This site asks a binder to cover greasy and polar groups at once. Leucines and valines on the target's strands lie among glutamates, glutamines and exposed backbone, so burying the hydrocarbon risks taking water from neighbours that need hydrogen bonds. The target is a beta-lactamase-inhibitor-like, PepSY-like domain-containing protein from Methylomonas, and the binder is a helical miniprotein of 83 residues. All structures and binding outcomes here are computed predictions, and none comes from an assay.

Target sequence: MLALALSGAASQALAQEAPVSDKVRASVLKRHPQATDMQGQLETHFGQQLLEVSFKDAEGQVLHELFRSNGALFTGELVLENPQQVPPMVTETVKANFPDSRIEKAELVVNPNGVGEEYELLIDSANGKWRIAVNDKGEVTSKERR

Starting binder: MTAEEAFKELDRLLKEKGYSPGLRFIAAQLAKELRKRGVSEEDALEVAKELKKNINDPISFYYAVKRLFNPKSAEKVLKEAKQ

Structure prediction before any mutation:
């Protein structure tokens, strides 16, 4: 039986659960020997589809790492735990696009090739709760109600 | 060399290696946090050295910055570095 699946891959905001291969699991454990609860999902960053692996570190913090399809580490998603770590350019962009809003969580995704960066934000606004991306030019590049 | 000079040198190296503005910004905020904490000049220099050790891998660099932002983790790293 041959199933032809035509994906609606135009949606960059959709996350799809995906298996975490032994190679990827070993790579995470090498950097984080106490990692638990590894889960994978496909996400798009910098115009490419990557496997995002979520896991808990030794302190119980949820961390994310991004992997290429061949299992090689691409980069990490860097949780910005402190408001001081969020550049003013990002906070000004959020305020302009979501008046009277709050940033609940911010993550930095760094392109290791030195071309660009992306801020992923969870926003609590009067009009709802949002997951957005802001690039290094201050542009909102994706917006999804959550 | 002063801690201020060491962090300026670190930023020049980060820029030379093509680090993103975001990672450079976070590293600069760490320098401000150390001053707010009242960290000694000697300890601040050691933080800059620890960050520089990781300069060839942006992921390792980020994790080093994260550890050094946490006062307890920073104390542990600095204690080991002085040994």
């Amino acid at each position: 039986m041959l199933a032809l699946a035509l994906s609606g891959a135009a949606s960059q905001a959709l996350a799809q659960e995906a298996p975490v291969s032994d190679k990827v699991r070993a790579s995470v454990l090498k950097r984080h020997p106490q990692a638990t609860d590894m889960q994978g999902q496909l996400e798009t960053h910098f115009g490419q589809q990557l496997l995002e692996v979520s896991f808990k570190d030794a302190e119980g913090q949820v961390l994310h790492e991004l992997f290429r399809s061949n299992g090689a580490l691409f980069t990490g998603e860097l949780v910005l735990e402190n408001p001081q770590q969020v550049p003013p350019m990002v906070t000004e962009t959020v305020k302009a696009n979501f008046p009277d809003s709050r940033i609940e969580k911010a993550e930095l995704v760094v392109n290791p090739n030195g071309v660009g960066e992306e801020y992923e934000l969870l926003i609590d606004s009067a009009n709802g709760k949002w997951r957005i991306a802001v690039n290094d030019k201050g542009e909102v590049t994706s917006k999804e109600r959550r | 060399m002063t801690a201020e000079e060491a962090f300026k040198e670190l930023d020049r190296l980060l820029k030379e290696k093509g680090y993103s503005p975001g990672l450079r910004f976070i590293a600069a905020q760490l320098a401000k946090e150390l001053r707010k904490r009242g960290v000694s000049e000697e300890d601040a220099l050691e933080v800059a050295k620890e960050l520089k050790k990781n300069i060839n891998d942006p992921i390792s660099f980020y994790y080093a910055v994260k550890r050094l932002f946490n006062p307890k983790s920073a104390e542990k790293v600095l204690k080991e570095a002085k040994q």

At the start, the binder's helix 2 lies against the target's Leu80 and the stretch from Gln84 to Pro88, while helix 4 reaches His32, Leu73, Thr75 and Leu78. Each trial changes the binder and is compared with the best design so far, initially this one.

Trial 1 changes glycine 18 to alanine, and predicted affinity holds steady. This loop glycine only grazes the target's Gly114, and alanine finds no lasting partner, so the added methyl seems to have little to do. Glycine stays.

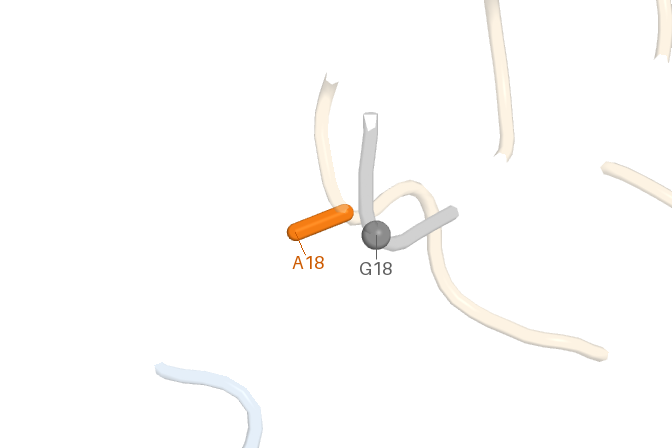
Glycine 18 to alanine, with no target residue close enough to draw; close-ups show old side chains in gray, new ones in orange and target residues in blue. Dashes in these pictures mark polar contacts in a single prediction; the text follows the consensus of the predictions, so the two can differ.

Trial 2 changes proline 21 to alanine and isoleucine 26 to leucine, both in helix 2. Predicted affinity falls. The proline lightly touches the target's Glu117 and the isoleucine rests on Leu80 and Gln85, but the variant cannot be placed reliably, so contacts do not show which change is responsible.

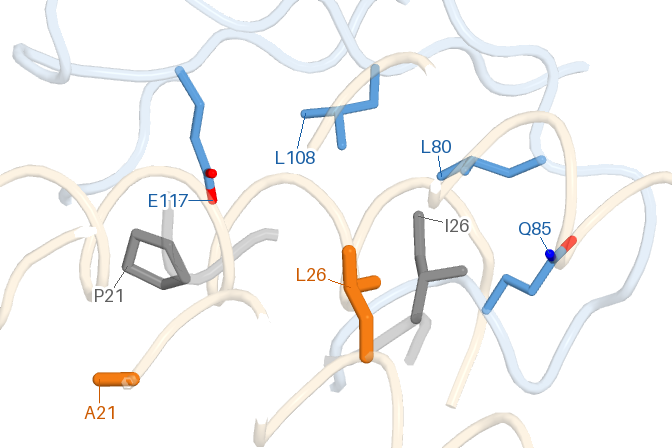
Proline 21 to alanine and isoleucine 26 to leucine, laid onto the earlier pose beside the target's Leu80, Gln85, Leu108 and Glu117.

In trial 3, tyrosine 63 to leucine in helix 4 makes predicted affinity fall. The tyrosine lies against the target's His32 and hydrogen-bonds to Glu65. Leucine offers neither a flat ring nor a hydroxyl, which may be why the model finds no dependable arrangement. Tyrosine stays.

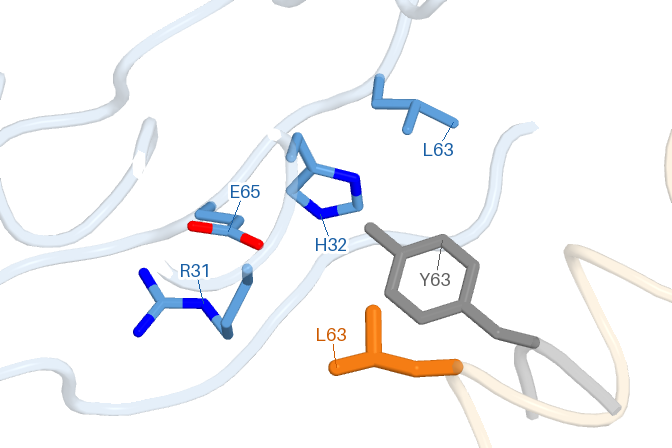
Tyrosine 63 to leucine near the target's Arg31, His32, Leu63 and Glu65.

Trial 4 changes tyrosine 62 to valine, also in helix 4, and predicted affinity rises sharply. Tyrosine touches the target's Leu78 and hydrogen-bonds to the backbone of Val79. Valine gives up that bond but meets Leu78, Leu108 and Val110 as the binder shifts, and the binder's Glu33 gains a hydrogen bond to the target's Gln84. An aliphatic side chain probably settles into this nonpolar patch more easily than a bulky phenol. This becomes the best design so far.

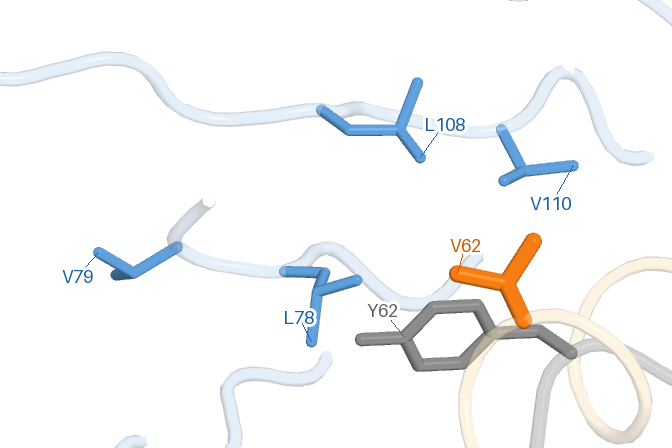
Tyrosine 62 to valine among the target's Leu78, Val79, Leu108 and Val110.

With serine 73 to asparagine in helix 5, trial 5 leaves predicted affinity about level. Serine rests against the target's Glu59, which asparagine merely brushes, suggesting that this contact matters little. Serine stays.

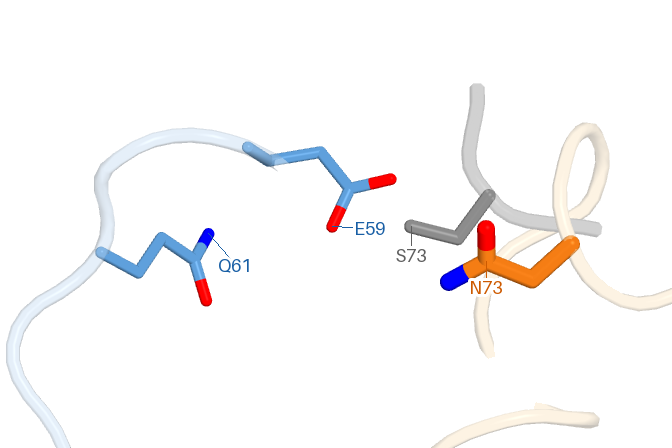
Serine 73 to asparagine near the target's Glu59 and Gln61.

Trial 6 pairs isoleucine 26 to leucine with lysine 66 to phenylalanine, and predicted affinity hardly moves. Position 26 trades the target's Pro87 and Tyr119 for Gln85. In helix 4, lysine's long chain lies on the target's Leu63 and Leu78, whereas the ring covers Leu78 and Leu80. One nonpolar contact may simply replace another. Neither change is kept.

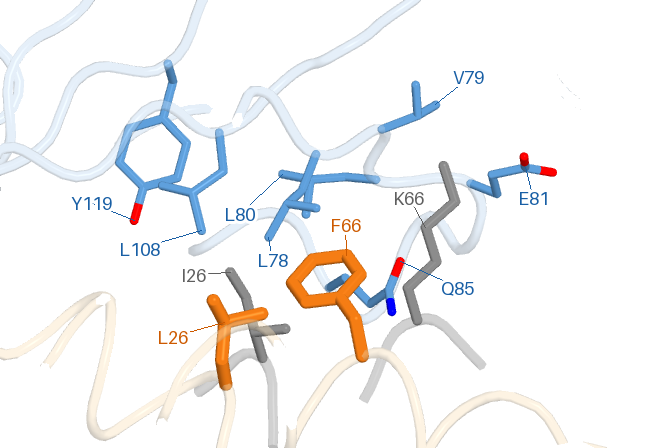
Isoleucine 26 to leucine and lysine 66 to phenylalanine around the target's Leu78, Leu80, Gln85 and Tyr119.

Trial 7 changes glutamate 33 to glutamine in helix 2 and serine 73 to leucine. Predicted affinity falls. The glutamate's hydrogen bond to the target's Gln84 gives way to a faint touch on Gln85, and leucine leaves Glu59. The binder also shifts, pulling its Val62 off the target's Leu108. Either change could be responsible, and both are dropped.

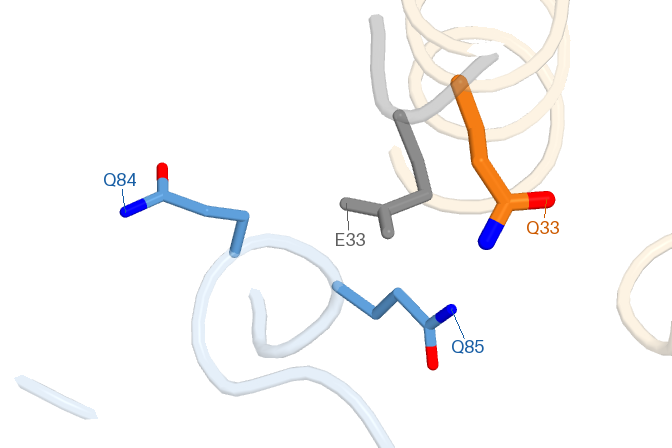
Glutamate 33 to glutamine beside the target's Gln84 and Gln85.

Trial 8 makes two changes in helix 4, valine 62 to leucine and phenylalanine 69 to arginine, and predicted affinity falls. Leucine keeps the target's Leu78 and Val110 but swaps Leu108 for Glu77. Arginine leaves the ring's place on Asn82, Gln84 and Gln85, forming a salt bridge with Glu81 and hydrogen bonds to Gln85 and the Val79 backbone. Such bonds may not repay the cost of shedding water, though the two changes cannot be separated.

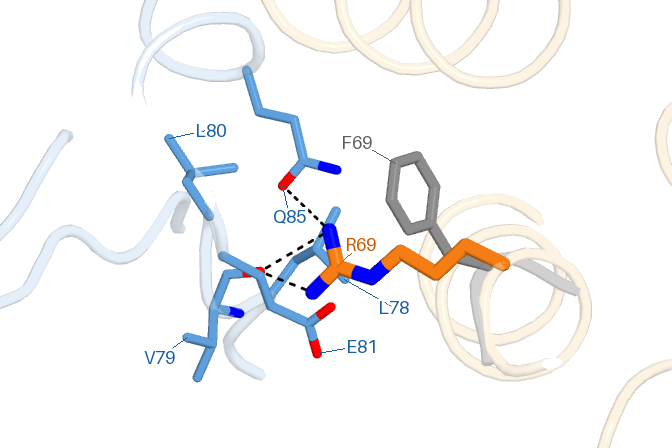
Phenylalanine 69 to arginine, with the old binder laid onto the new pose, near the target's Leu78, Val79, Glu81 and Gln85.

In trial 9, lysine 17 to isoleucine and isoleucine 26 to valine together make predicted affinity fall. Position 17, in helix 1, has no stable target contact in either form. The shorter valine touches the target's Leu80 instead of Pro87 and Tyr119, and the binder's Val62 loses Leu108. Looser packing is plausible, but so is an effect within the binder.

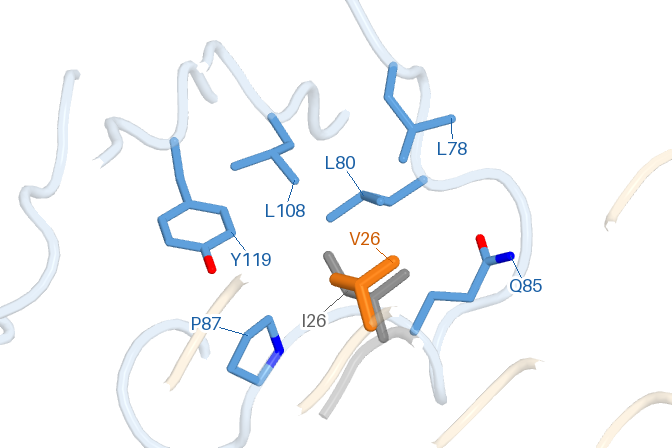
Isoleucine 26 to valine near the target's Leu80, Pro87, Leu108 and Tyr119.

Trial 10 changes leucine 23 to glutamate in helix 2 and valine 62 to methionine. Predicted affinity rises. Position 23 moves from the target's Leu108 and Glu117 to Val110, while methionine keeps only Leu78. The binder's Gly22 regains a backbone hydrogen bond to the target's Glu117, and its Phe25 returns to Gln85. The benefit may lie in how helix 2 sits, since the changed residues' own contacts do not explain it. Both changes carry forward.

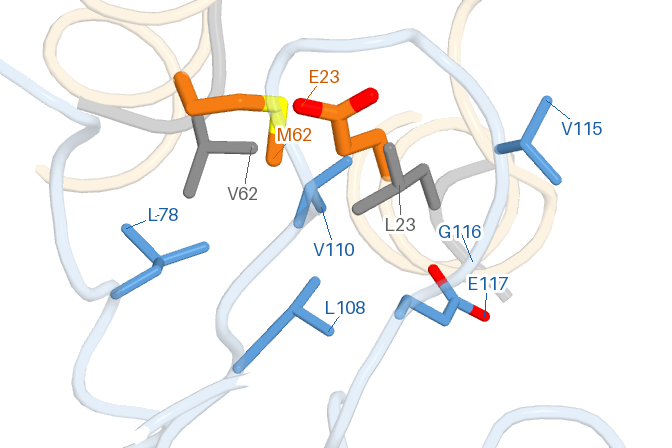
Leucine 23 to glutamate and valine 62 to methionine near the target's Leu78, Leu108, Val110 and Glu117.

Predicted affinity falls in trial 11, which changes phenylalanine 69 to leucine. The ring lies against the target's Asn82 and Gln85, but leucine scarcely reaches Gln85, and the binder's Gln29 loses its hydrogen bonding with Gln84. A broad, flat face seems to suit these amide-bearing residues. Phenylalanine stays.

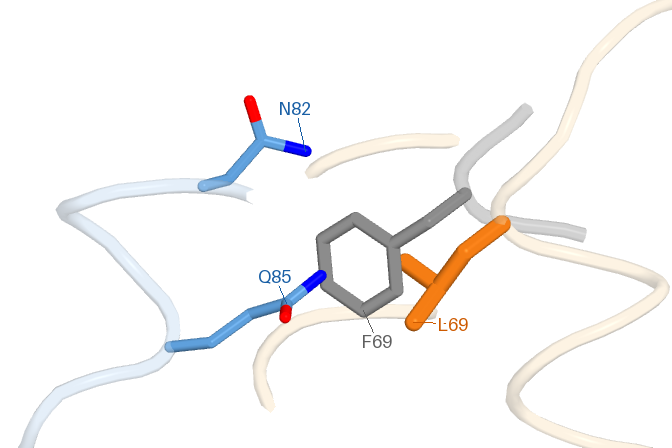
Phenylalanine 69 to leucine beside the target's Asn82 and Gln85.

Trial 12 combines phenylalanine 25 to leucine with phenylalanine 69 to tryptophan, and predicted affinity falls steeply. The ring at 25, in helix 2, covers the target's Gln85, Pro87 and Pro88, and aromatic faces generally pair well with prolines. Losing it could matter, as could crowding at 69, but the variant has no trustworthy placement to distinguish the two.

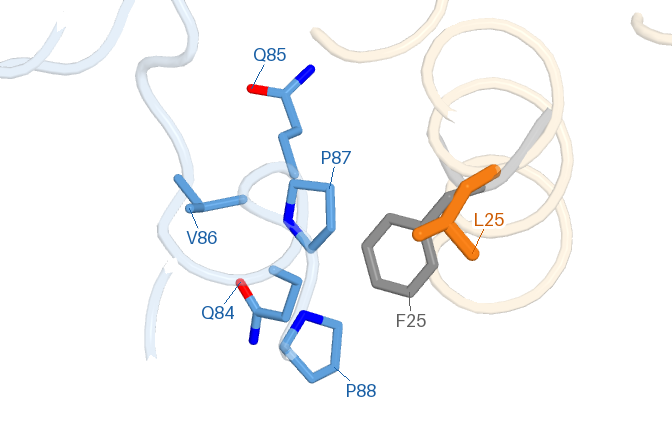
Phenylalanine 25 to leucine against the target's stretch from Gln84 to Pro88.

Trial 13 changes serine 20 to glycine in the loop before helix 2, with predicted affinity essentially unchanged. Serine touches the target's Val110 and hydrogen-bonds to Glu117, while glycine only skims Asn111 and Glu117. The binder's Glu23 picks up hydrogen bonds to both residues, perhaps compensating. Serine stays.

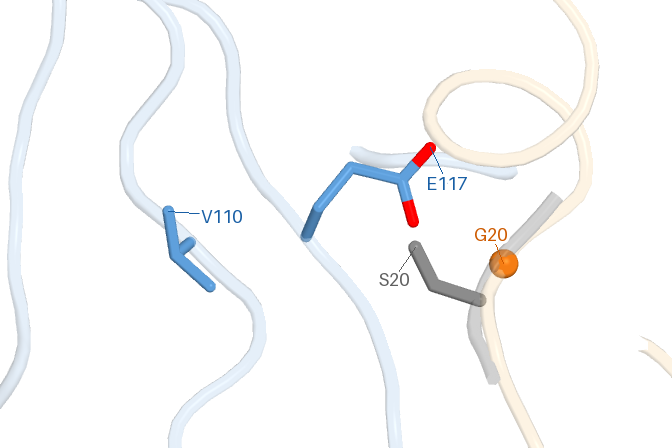
Serine 20 to glycine near the target's Val110 and Glu117.

Trial 14 brings glycine 18 to alanine together with glutamate 33 to lysine. Predicted affinity falls. Alanine just reaches the target's Asn111, and lysine, like glutamate, only brushes Asn82 and Gln84. Alanine alone was neutral on the starting design, which casts some suspicion on the charge reversal, but these faint contacts offer no explanation.

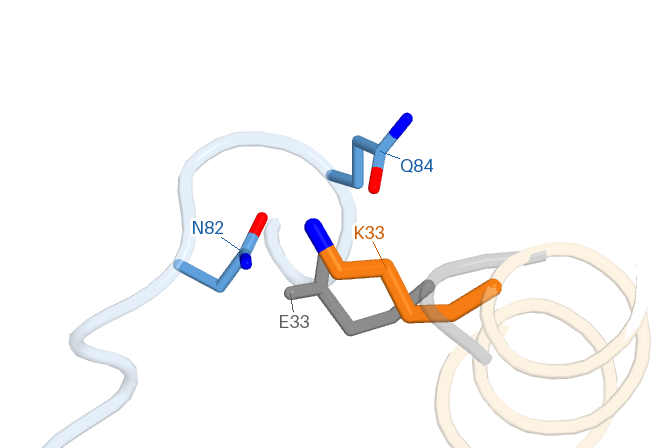
Glutamate 33 to lysine beside the target's Asn82 and Gln84.

In trial 15, proline 21 to tyrosine and arginine 67 to phenylalanine produce a large fall in predicted affinity. The model cannot place the variant with confidence. The pair removes a salt bridge from helix 4 to the target's Glu59 and puts a bulky ring where proline grazed Glu117. Either could be costly.

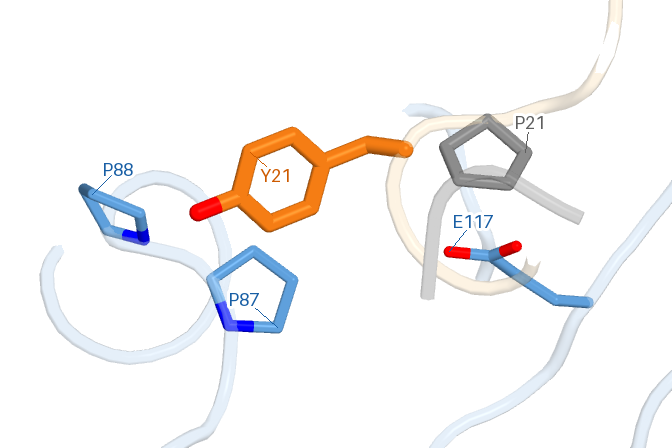
Proline 21 to tyrosine near the target's Pro87, Pro88 and Glu117.

Trial 16 changes isoleucine 26 to leucine and aspartate 57 to serine, and predicted affinity rises. Isoleucine touches only the target's Gln85, whereas leucine also reaches Leu80 and Leu108. The binder's Met62 adds the target's Val110, and its Glu23 hydrogen-bonds to the Asn111 backbone. Loop position 57 has no lasting target contact either way, though serine removes a negative charge. Fuller nonpolar packing is a plausible reason, but the same leucine brought no gain in its earlier pairings, so it cannot take sole credit. Both changes are kept.

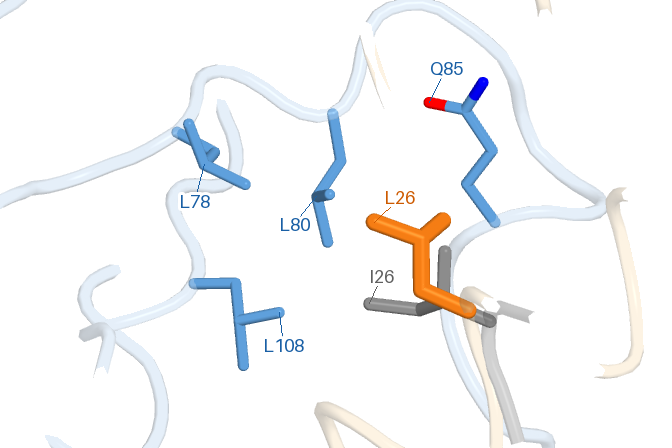
Isoleucine 26 to leucine among the target's Leu78, Leu80, Gln85 and Leu108.

Trial 17 changes phenylalanine 69 to valine, and predicted affinity falls a long way. The ring rests on the target's Gln85, while valine makes only glancing contact with it and Asn82. The binder's Phe25 also loses the target's Val86. As with leucine here, a smaller aliphatic group seems unable to replace the ring.

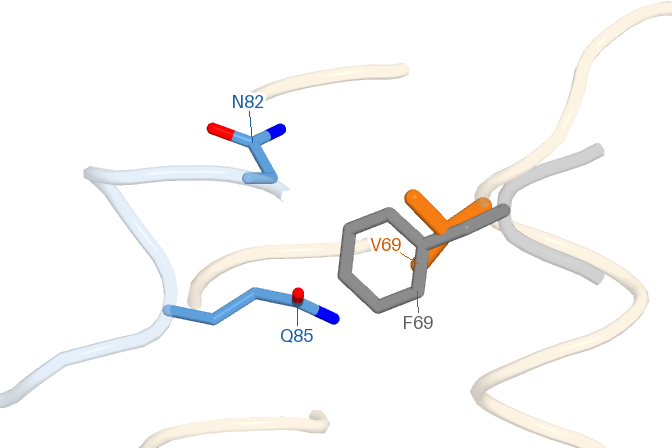
Phenylalanine 69 to valine beside the target's Asn82 and Gln85.

Trial 18 changes glutamate 23 to leucine and isoleucine 59 to lysine. Predicted affinity falls sharply. Leucine exchanges the hydrogen bond to the target's Asn111 backbone for contact with Val110. In helix 4, isoleucine sits on Leu73, Thr75 and Val110, but lysine only skirts Leu73, Phe74 and Pro112, and the binder shifts. A charge on this largely nonpolar patch is the likelier cause, since earlier best designs carried Leu23, though neither change is isolated.

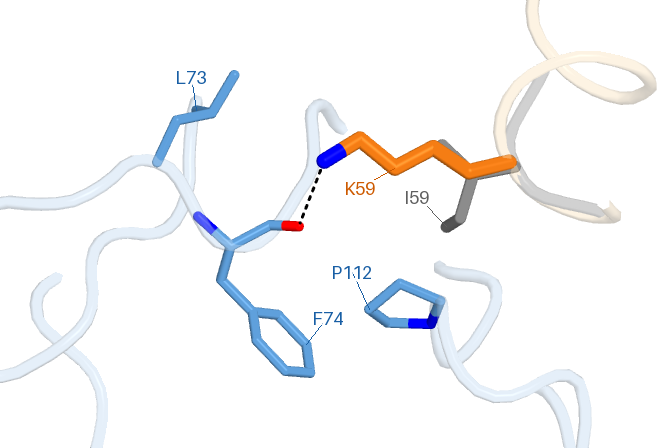
Isoleucine 59 to lysine, with the old binder laid onto the new pose, near the target's Leu73, Phe74 and Pro112.

The best design overall comes from trial 16 and differs from the start by Glu23, Leu26, Ser57 and Met62. Its interface is confidently modelled, and its predicted affinity is far above the starting design's.

Final binder: MTAEEAFKELDRLLKEKGYSPGERFLAAQLAKELRKRGVSEEDALEVAKELKKNINSPISFMYAVKRLFNPKSAEKVLKEAKQ

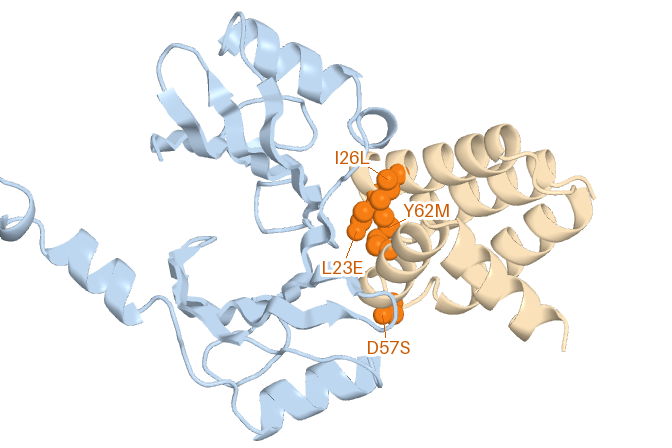
The final complex, with the target in pale blue, the binder in pale orange and side chains that differ from the start as orange spheres.

The predictions favor an aliphatic centre, with the binder's Leu26, Ile59 and Met62 covering the target's Leu73, Leu78, Leu80, Leu108 and Val110. Position 62 gives the clearest lesson: valine does far better than tyrosine despite a lost hydrogen bond, and methionine also serves, alongside Glu23.

Around that centre, they favor aromatic rings on the binder: Phe69 on the target's Gln85, Tyr63 by His32 and Glu65, and, with less direct evidence, Phe25 over Pro87 and Pro88. At the rim, the final model pairs the binder's Lys66 and Arg67 with the target's Glu81 and Glu59, and its Glu23 and Gln29 with the backbone of Asn111 and Gln84, though none of these is tested alone.

The predictions argue against replacing the rings at 63 and 69 with smaller aliphatic groups. More tentatively, since the evidence comes from paired changes, they discourage putting a charge at 59 or giving up Pro21, Glu33 or Arg67.